# Side-chain swaps in a minibinder against the bacterial ribonuclease P protein

Target sequence: MLPRSHRLNKKQDIEKVFRFGRSVYVGNLGLRLAPNKLPVSRFTVVVSLKVSKKAVERNRLKRRLREILRQEIMPAVKNGIDGLILTQKPLLELSFDELKQQTITLFKKARLI

Starting binder, 63 residues: SSEDKDKEVAEYARIFEKLIKEAEKEAKGNEESREELKFLKEFAEAIIYAFKELLEEEEEEEE

This is the structural model for those sequences.
Amino acid sequence: MLPRSHRLNKKQDIEKVFRFGRSVYVGNLGLRLAPNKLPVSRFTVVVSLKVSKKAVERNRLKRRLREILRQEIMPAVKNGIDGLILTQKPLLELSFDELKQQTITLFKKARLI
Amino acid sequence: SSEDKDKEVAEYARIFEKLIKEAEKEAKGNEESREELKFLKEFAEAIIYAFKELLEEEEEEEE
């Protein structure tokens, strides 16, 4: 789970990223990002009902992505960025390592790593 | 308290619906904008759905 200071969870902050951000995508992962005015980067994982109607499956995907963010992304990512991570249905079929590699590729494509 | 959160979710949904309509007008005749619109629609639906959960996570951590 991400530390509290690295969580993007306020309505206004999320709206700002959606409204003014830019998007990058790899496979079935998307990242919408915008600058913030903080010394850290903040993220939230957004899982749609289209991925799964079952809350257990959506929460499992959220946990896996948050762990990947903590392990691989947060130590290397540029600071000062707010980001929304969008997921799509085929991600449920990926192994943890496959999901990890797609996530790393996404952040490299976004030029945040 | 639960009814207040439901009202906030409904207001949030209207904001994103308006933003999507504006994006649809801009995407008309631009291929790159149409791909962006596709992601914006997915984000909006997912954010609206998850908004109540995000508010509840925040409250639990404050306690």
């Amino acid at each position: 789970m991400l530390p509290r200071s690295h969580r993007l969870n306020k309505k206004q902050d999320i709206e700002k990223v959606f409204r003014f951000g830019r998007s990058v995508y790899v496979g079935n992962l998307g990242l919408r990002l915008a600058p913030n005015k903080l010394p850290v980067s903040r993220f939230t994982v957004v899982v749609s009902l289209k991925v799964s109607k079952k809350a257990v499956e959506r929460n499992r995907l959220k946990r896996r992505l948050r762990e990947i963010l903590r392990q691989e992304i947060m130590p290397a990512v540029k600071n000062g960025i707010d980001g929304l991570i969008l997921t799509q249905k085929p991600l449920l079929e990926l192994s943890f390592d496959e999901l990890k590699q797609q996530t790393i590729t996404l952040f490299k494509k976004a030029r945040l790593i | 308290s639960s009814e207040d959160k439901d009202k906030e979710v409904a207001e949030y949904a209207r904001i994103f619906e308006k933003l999507i309509k504006e994006a649809e007008k801009e995407a008309k005749g631009n291929e790159e904008s149409r791909e962006e619109l596709k992601f914006l629609k997915e984000f909006a639906e997912a954010i609206i759905y998850a908004f109540k959960e995000l508010l509840e996570e925040e409250e639990e951590e404050e306690e």

The target was the protein component of bacterial ribonuclease P. Its site combined a helix bearing K11, I14, E15, F18 and R19, a sheet bearing Y25, R32, V46, L84 and L86, and a flank containing S48, L49, K50 and R58. The binder laid two helices against it.

All structures and binding changes here came from a computational model judging predicted interfaces, and none was measured. Each round applied swaps to the incumbent, the best design so far. Below, residues belong to the binder unless assigned to the target.

Round 1. F39I+E42V+A46R altered the second helix, where F39 lay against target Y25 and L86, E42 formed a salt bridge with target K50, and A46 touched target S48. The binder was predicted to grip worse. No reliable bound arrangement emerged. Trading an acid for a base near a lysine may have hurt, as may losing the aromatic ring.

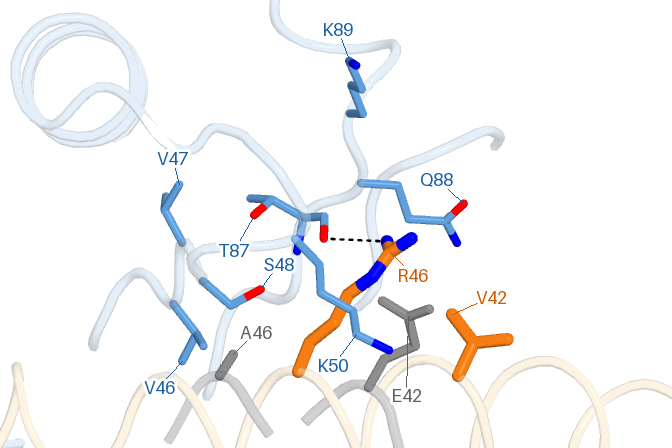
A46R and E42V near target V46, S48 and K50, with old side chains gray, new ones orange and target residues blue. These views use one predicted model apiece and draw its polar contacts as dashes; the text goes by what most predictions agree on, which may be fewer bonds.

Round 2. E35K+Y49I replaced a glutamate that grazed target Y25 and a tyrosine that touched target L49 and hydrogen-bonded to target R58. Modelled binding showed essentially no net change. K35 found no lasting partner, I49 kept only target L49, and E57 paired with target K62. The tyrosine's hydrogen bond seemed dispensable or easily offset.

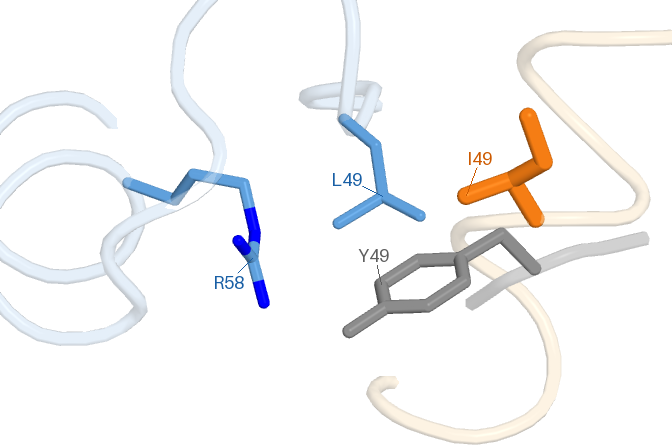
Y49I beside target L49 and R58.

Round 3. F39L+F43W+E58D changed F39, its neighbor F43, which nestled among target F18, R32, L84 and L86, and E58, which brushed target N9. The influence on predicted binding was roughly neutral. L39 retained only target Y25, W43 lay on target S23, Y25, R32 and L86, and D58 hydrogen-bonded to target N9. The larger tryptophan perhaps covered surface that the leucine vacated.

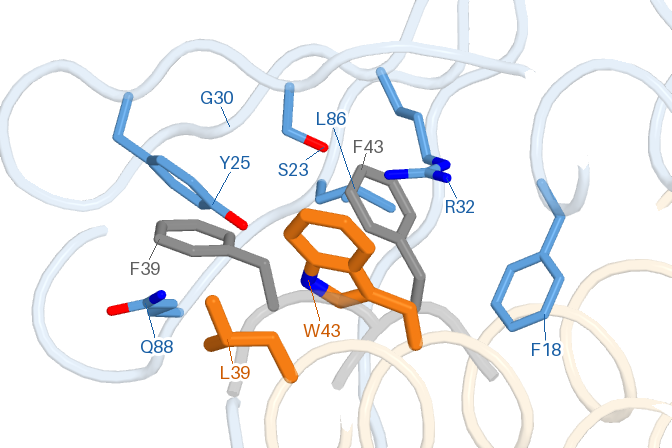
F43W and F39L among target F18, Y25, R32 and L86.

Round 4. E36R+I47F replaced E36, which bonded to target S23 and R32, and I47, which rested on target I14 and V46. The computed hold was weaker, and the model could not place the binder with confidence. Facing arginine with arginine, or wedging a ring into an isoleucine's space, could each explain this.

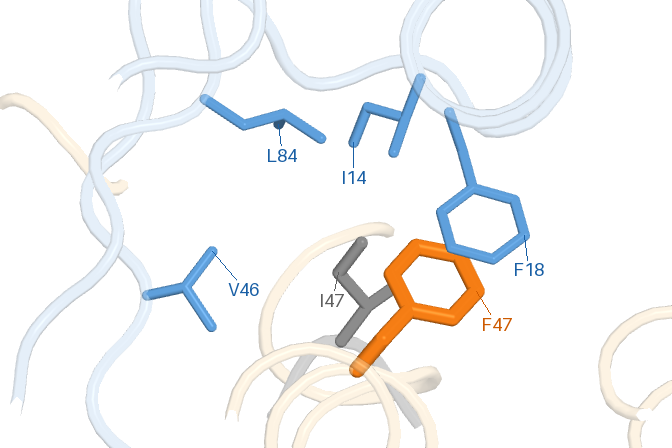
I47F near target I14, F18, V46 and L84.

Round 5. Y12F+E61A trimmed both ends of the interface. On the first helix, Y12 lay along target K11 and hydrogen-bonded to its backbone, while E61 made a backbone hydrogen bond with target R4. The variant was expected to grip about as tightly as the incumbent. F12 touched target K11 and I14, A61 skimmed target R4, and E11 paired with target K11. The hydroxyl apparently mattered little.

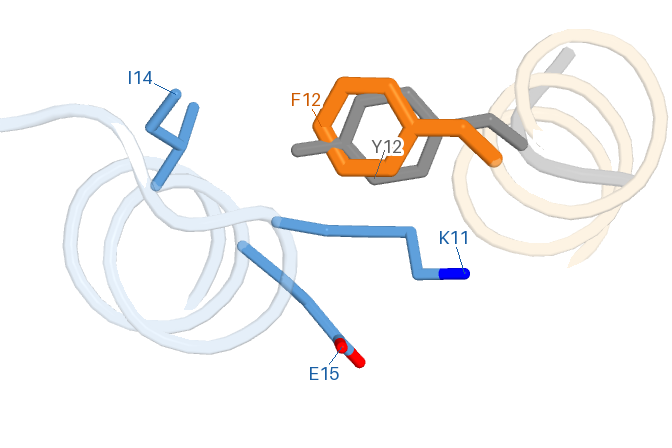
Y12F beside target K11, I14 and E15.

Round 6. F16I+I20F+F39L exchanged two first-helix residues that pressed on target F18 and shortened F39 on the sheet. This made a poorer predicted binder, with no dependable docking. Rearranged bulk around target F18 may have fitted badly, and this time L39 had no tryptophan beside it.

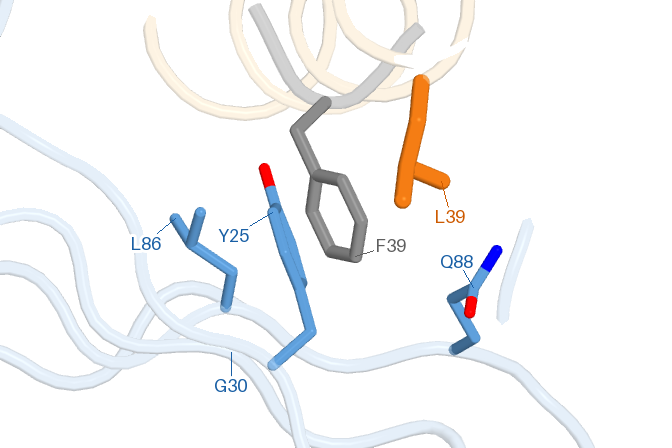
F39L near target Y25, G30 and L86.

Round 7. E8K+A46L reversed a charge at the fringe of target K11 and enlarged the alanine against target S48. The binder was computed to grip worse, and its placement became uncertain. As in round 1, position 46 may have lacked room, though repulsion between the lysines was also possible.

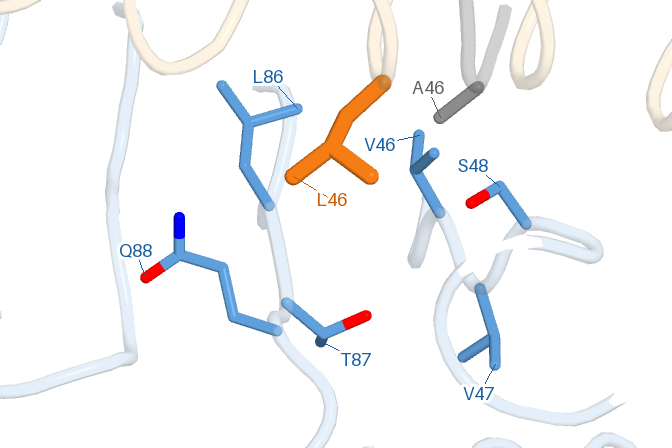
A46L near target V46, V47 and S48.

Round 8. E35R+F43M replaced the glutamate skimming target Y25 and the phenylalanine amid target F18, R32, L84 and L86. A large enhancement of predicted binding followed, and this design became the incumbent. R35 lay on target Y25 and hydrogen-bonded to the backbone of target G27, which K35 had not done. M43 kept the ring's partners, E42 engaged target S48 and Q88, and A46 left target S48. Arginine's flat tip suits an aromatic face, and flexible methionine may have let the helix settle, but neither swap was tested alone.

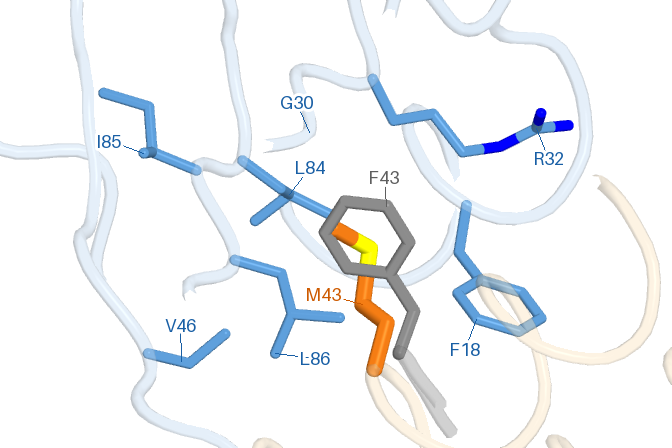
F43M among target F18, R32, L84 and L86.

Round 9. K41R+F51R changed a lysine with no persistent contact and a phenylalanine resting on target K11. The pair disfavored modelled binding. R41 stayed unengaged and R51 merely grazed target N9. E22 gained a salt bridge to target R19, but Y12 lost its hydrogen bond and E45 its bridge to target K50. A ring probably suited the lysine's hydrocarbon stem better than another positive charge did.

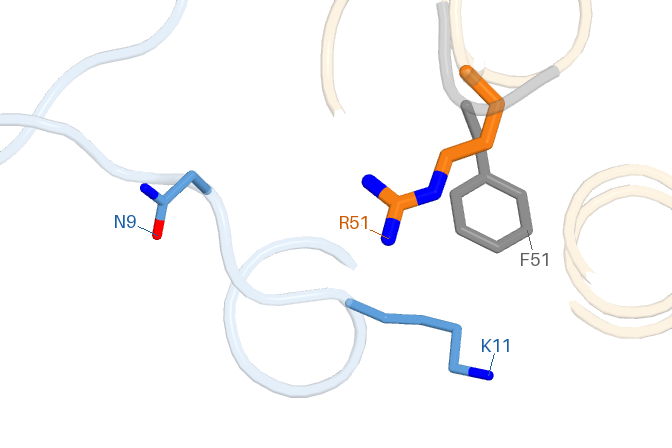
F51R beside target N9 and K11.

Round 10. F16L+L19F+A23L reworked the first helix, where F16 touched target F18, L19 touched target F18 and R19, and A23 had no regular partner. The predicted hold was far weaker. All three positions kept the same contact pattern, while F39 left target R32 and E45 left target K50. The contacts did not explain so large a drop.

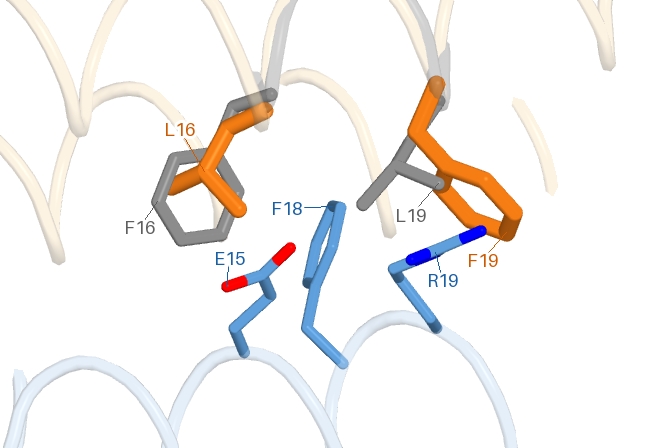
L19F and F16L beside target E15, F18 and R19.

Round 11. K38G+F39L removed a lysine that brushed target Q88 and shrank F39, which by now spanned target S23, Y25, G30, R32 and L86. The variant was expected to grip more loosely than the incumbent. G38 had no steady contact, L39 reached only target Y25, and E45 lost its salt bridge. Leucine probably covered too little sheet, and glycine tends to destabilize helices.

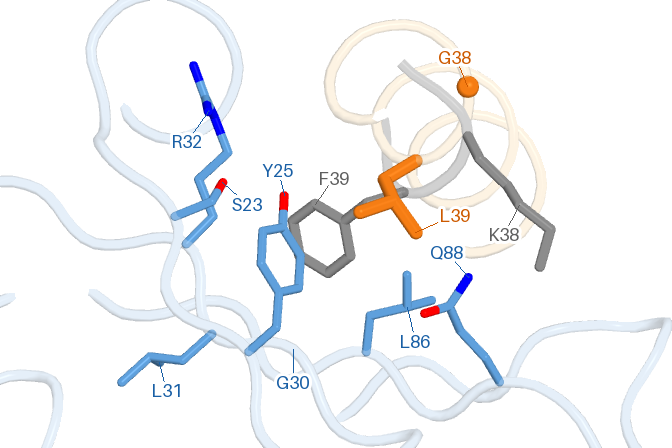
F39L and K38G near target Y25, R32, L86 and Q88.

Round 12. R35L+F39W+I47M changed the arginine on target Y25 and G27, the ring on the sheet, and the isoleucine on target I14. This made a far poorer predicted binder. L35 disengaged, W39 touched only target Y25 and Q88, and E42 lost its hydrogen bond to target S48. M47 added target V46 and L84, and new salt bridges formed elsewhere, but these apparently could not make up for the losses on the sheet.

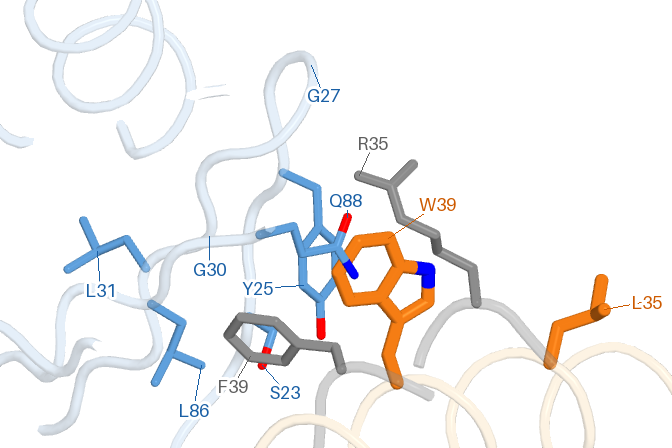
F39W and R35L near target Y25, G27, L86 and Q88.

Round 13. Y12F+L40F+A46L altered Y12 on target K11, L40 on target F18 and R32, and A46, now against target V46. The binder was modelled as gripping worse. It shifted position: F12 touched target K11 and I14, F40 kept only target F18, and L46 met target S48. I20, R35 and E36 also lost contacts. Since Y12F had been tolerated in round 5, added bulk at 40 or 46 seemed the likelier cause.

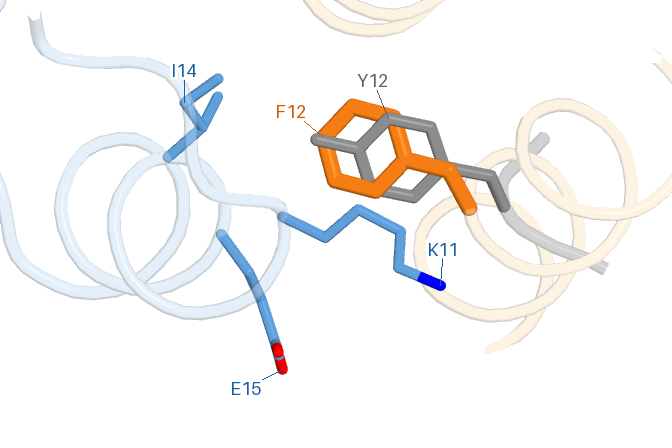
Y12F near target K11, I14 and E15.

Round 14. L19A+F39I+E45D reduced the side chains facing target F18 and R19, the sheet around target Y25, and target K50, respectively. Severe impairment of binding was predicted, with no trustworthy complex. Stripping hydrophobic surface from both helices while shortening the salt-bridging acid plausibly left too little to seat the binder.

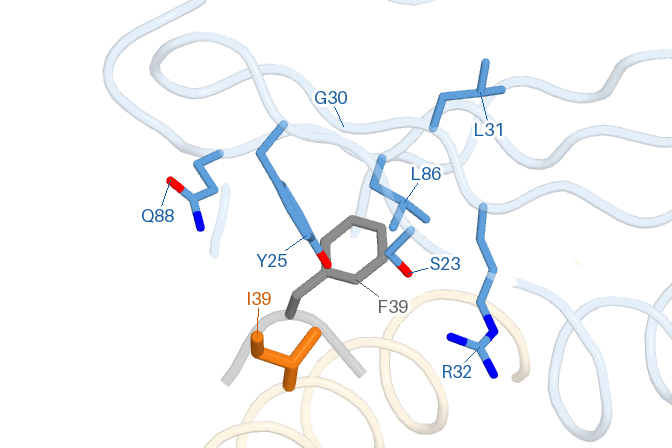
F39I near target S23, Y25, R32 and L86.

Round 15. E45F+I47T+E53Q replaced the acid paired with target K50, the isoleucine on target I14, and a glutamate then without a steady partner. The swaps strongly disfavored computed binding, and the model found no convincing placement. Polar threonine probably suited the greasy patch poorly, and removing acids may have reduced attraction to this basic target.

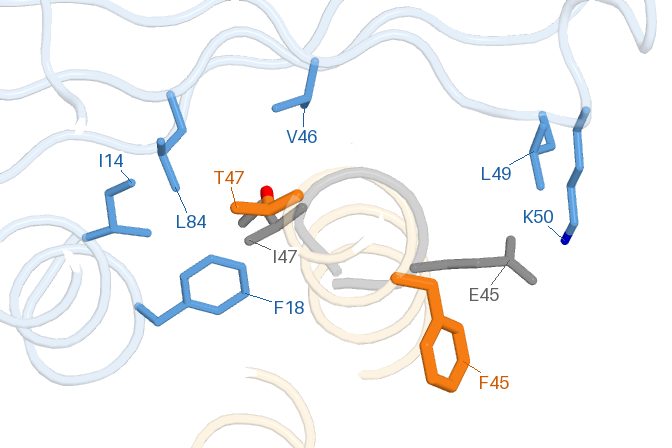
I47T and E45F near target I14, V46 and K50.

Round 16. L40W+M43L changed central residues that both touched target F18 and R32, with M43 also reaching target L84 and L86. The expected hold was far weaker, and the binding position was unresolved. Tryptophan may have crowded position 40, as phenylalanine perhaps had, or branched leucine may have lacked methionine's reach.

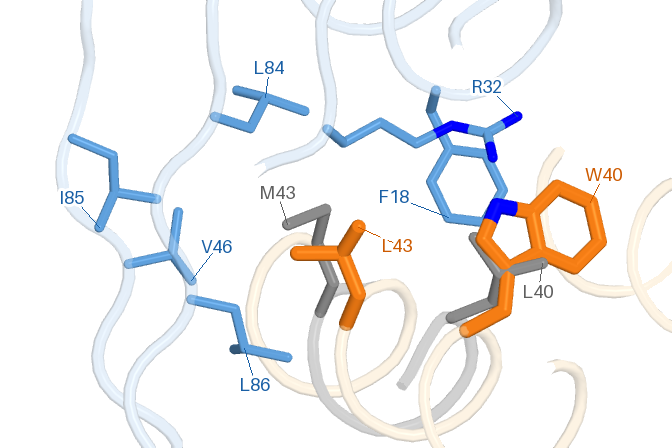
M43L and L40W among target F18, R32, L84 and L86.

Round 17. L19F+K38A+Y49Q replaced the leucine on target F18 and R19, the lysine grazing target Q88, and the tyrosine at target L49 and R58. The variant was predicted to grip more tightly, and it became the incumbent. F19 added target E15, Q49 kept target L49, and A38 had no stable contact. Y12 also reached target E15 and E22 paired with target R19, although Y12's hydrogen bond and E45's salt bridge disappeared. Broader coverage of the target helix may have helped, but L19F had also been in round 10, so its value remained uncertain.

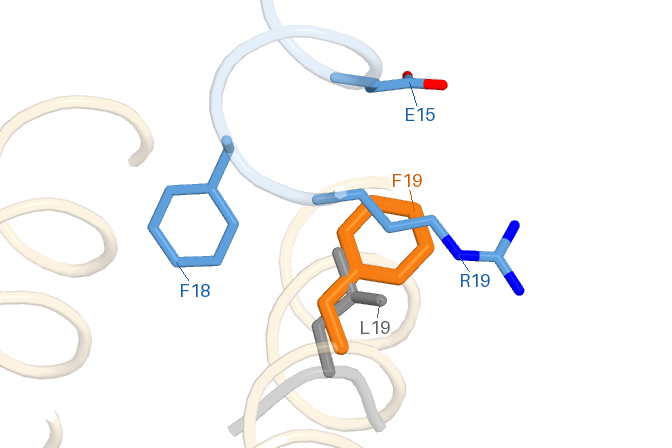
L19F beside target E15, F18 and R19.

Round 18. Y12T+A23L shrank the tyrosine on target K11 and E15 and enlarged the unengaged A23. This made a poorer predicted binder. T12 hydrogen-bonded to target E15 but left target K11, and L23 found no partner. I15 and F19 lost target E15, and E22 lost target R19. The missing ring may have mattered, or L23, shared with round 10, may have disturbed the binder's own packing.

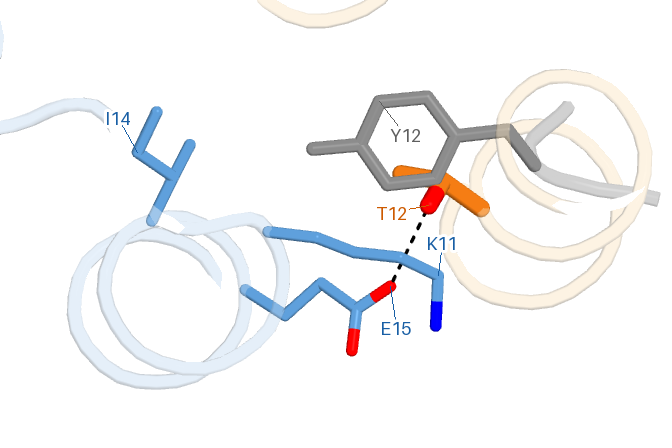
Y12T beside target K11, I14 and E15.

Round 19. F16L+L54Q changed the ring on target F18 and a leucine with no sustained contact. The binder was predicted to grip about the same, so the incumbent stayed. L16 still touched target F18, and Q54 remained unengaged. Leucine seemed sufficient here, which made F16L a less likely culprit in round 10.

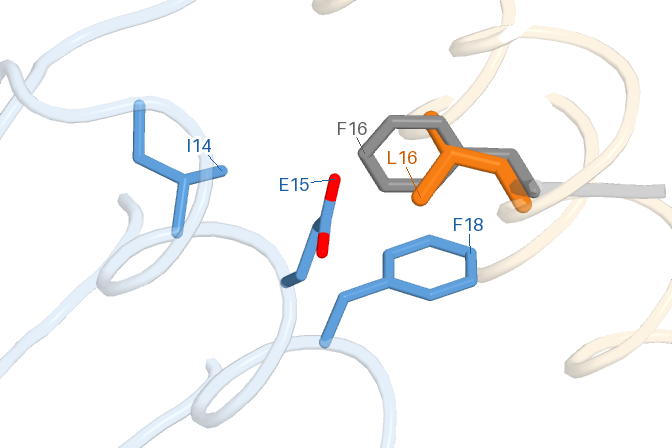
F16L near target I14, E15 and F18.

The best design came from round 17 and carried L19F+E35R+K38A+F43M+Y49Q. Its interface was modelled confidently, and its predicted binding was far better than the starting binder's.

Final sequence: SSEDKDKEVAEYARIFEKFIKEAEKEAKGNEESRRELAFLKEMAEAIIQAFKELLEEEEEEEE

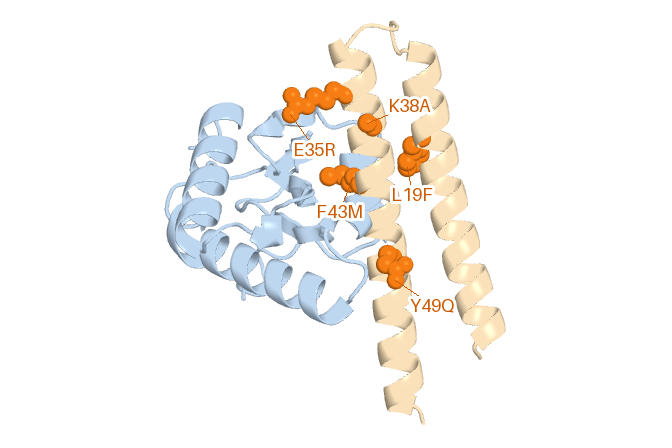
The final complex, with the target pale blue, the binder pale orange and side chains that differ from the start as orange spheres.

Because swaps always came in groups, the preferences at single positions were inferences. The predictions favored a hydrophobic collar around target F18: phenylalanine or leucine at 16, with F19, I20, L40, A44 and flexible M43, which also reached target L84 and L86. On the sheet, they favored F39 lying broadly across the strands, R35 on target Y25, acidic E36 opposite target R32, and E42 bonding to target S48 and Q88. Near target V46 and I14 they favored small A46 and aliphatic I47, and beside target K11, aromatic rings at 12 and 51. Position 49 and the hydroxyl of Y12 appeared forgiving.

The predictions argued against extra bulk at 23, 40 or 46, replacing F39 or I47, glycine at 38, and positive charges facing target K11 or R32. Overall, they favored a snug hydrophobic center over additional salt bridges at the rim.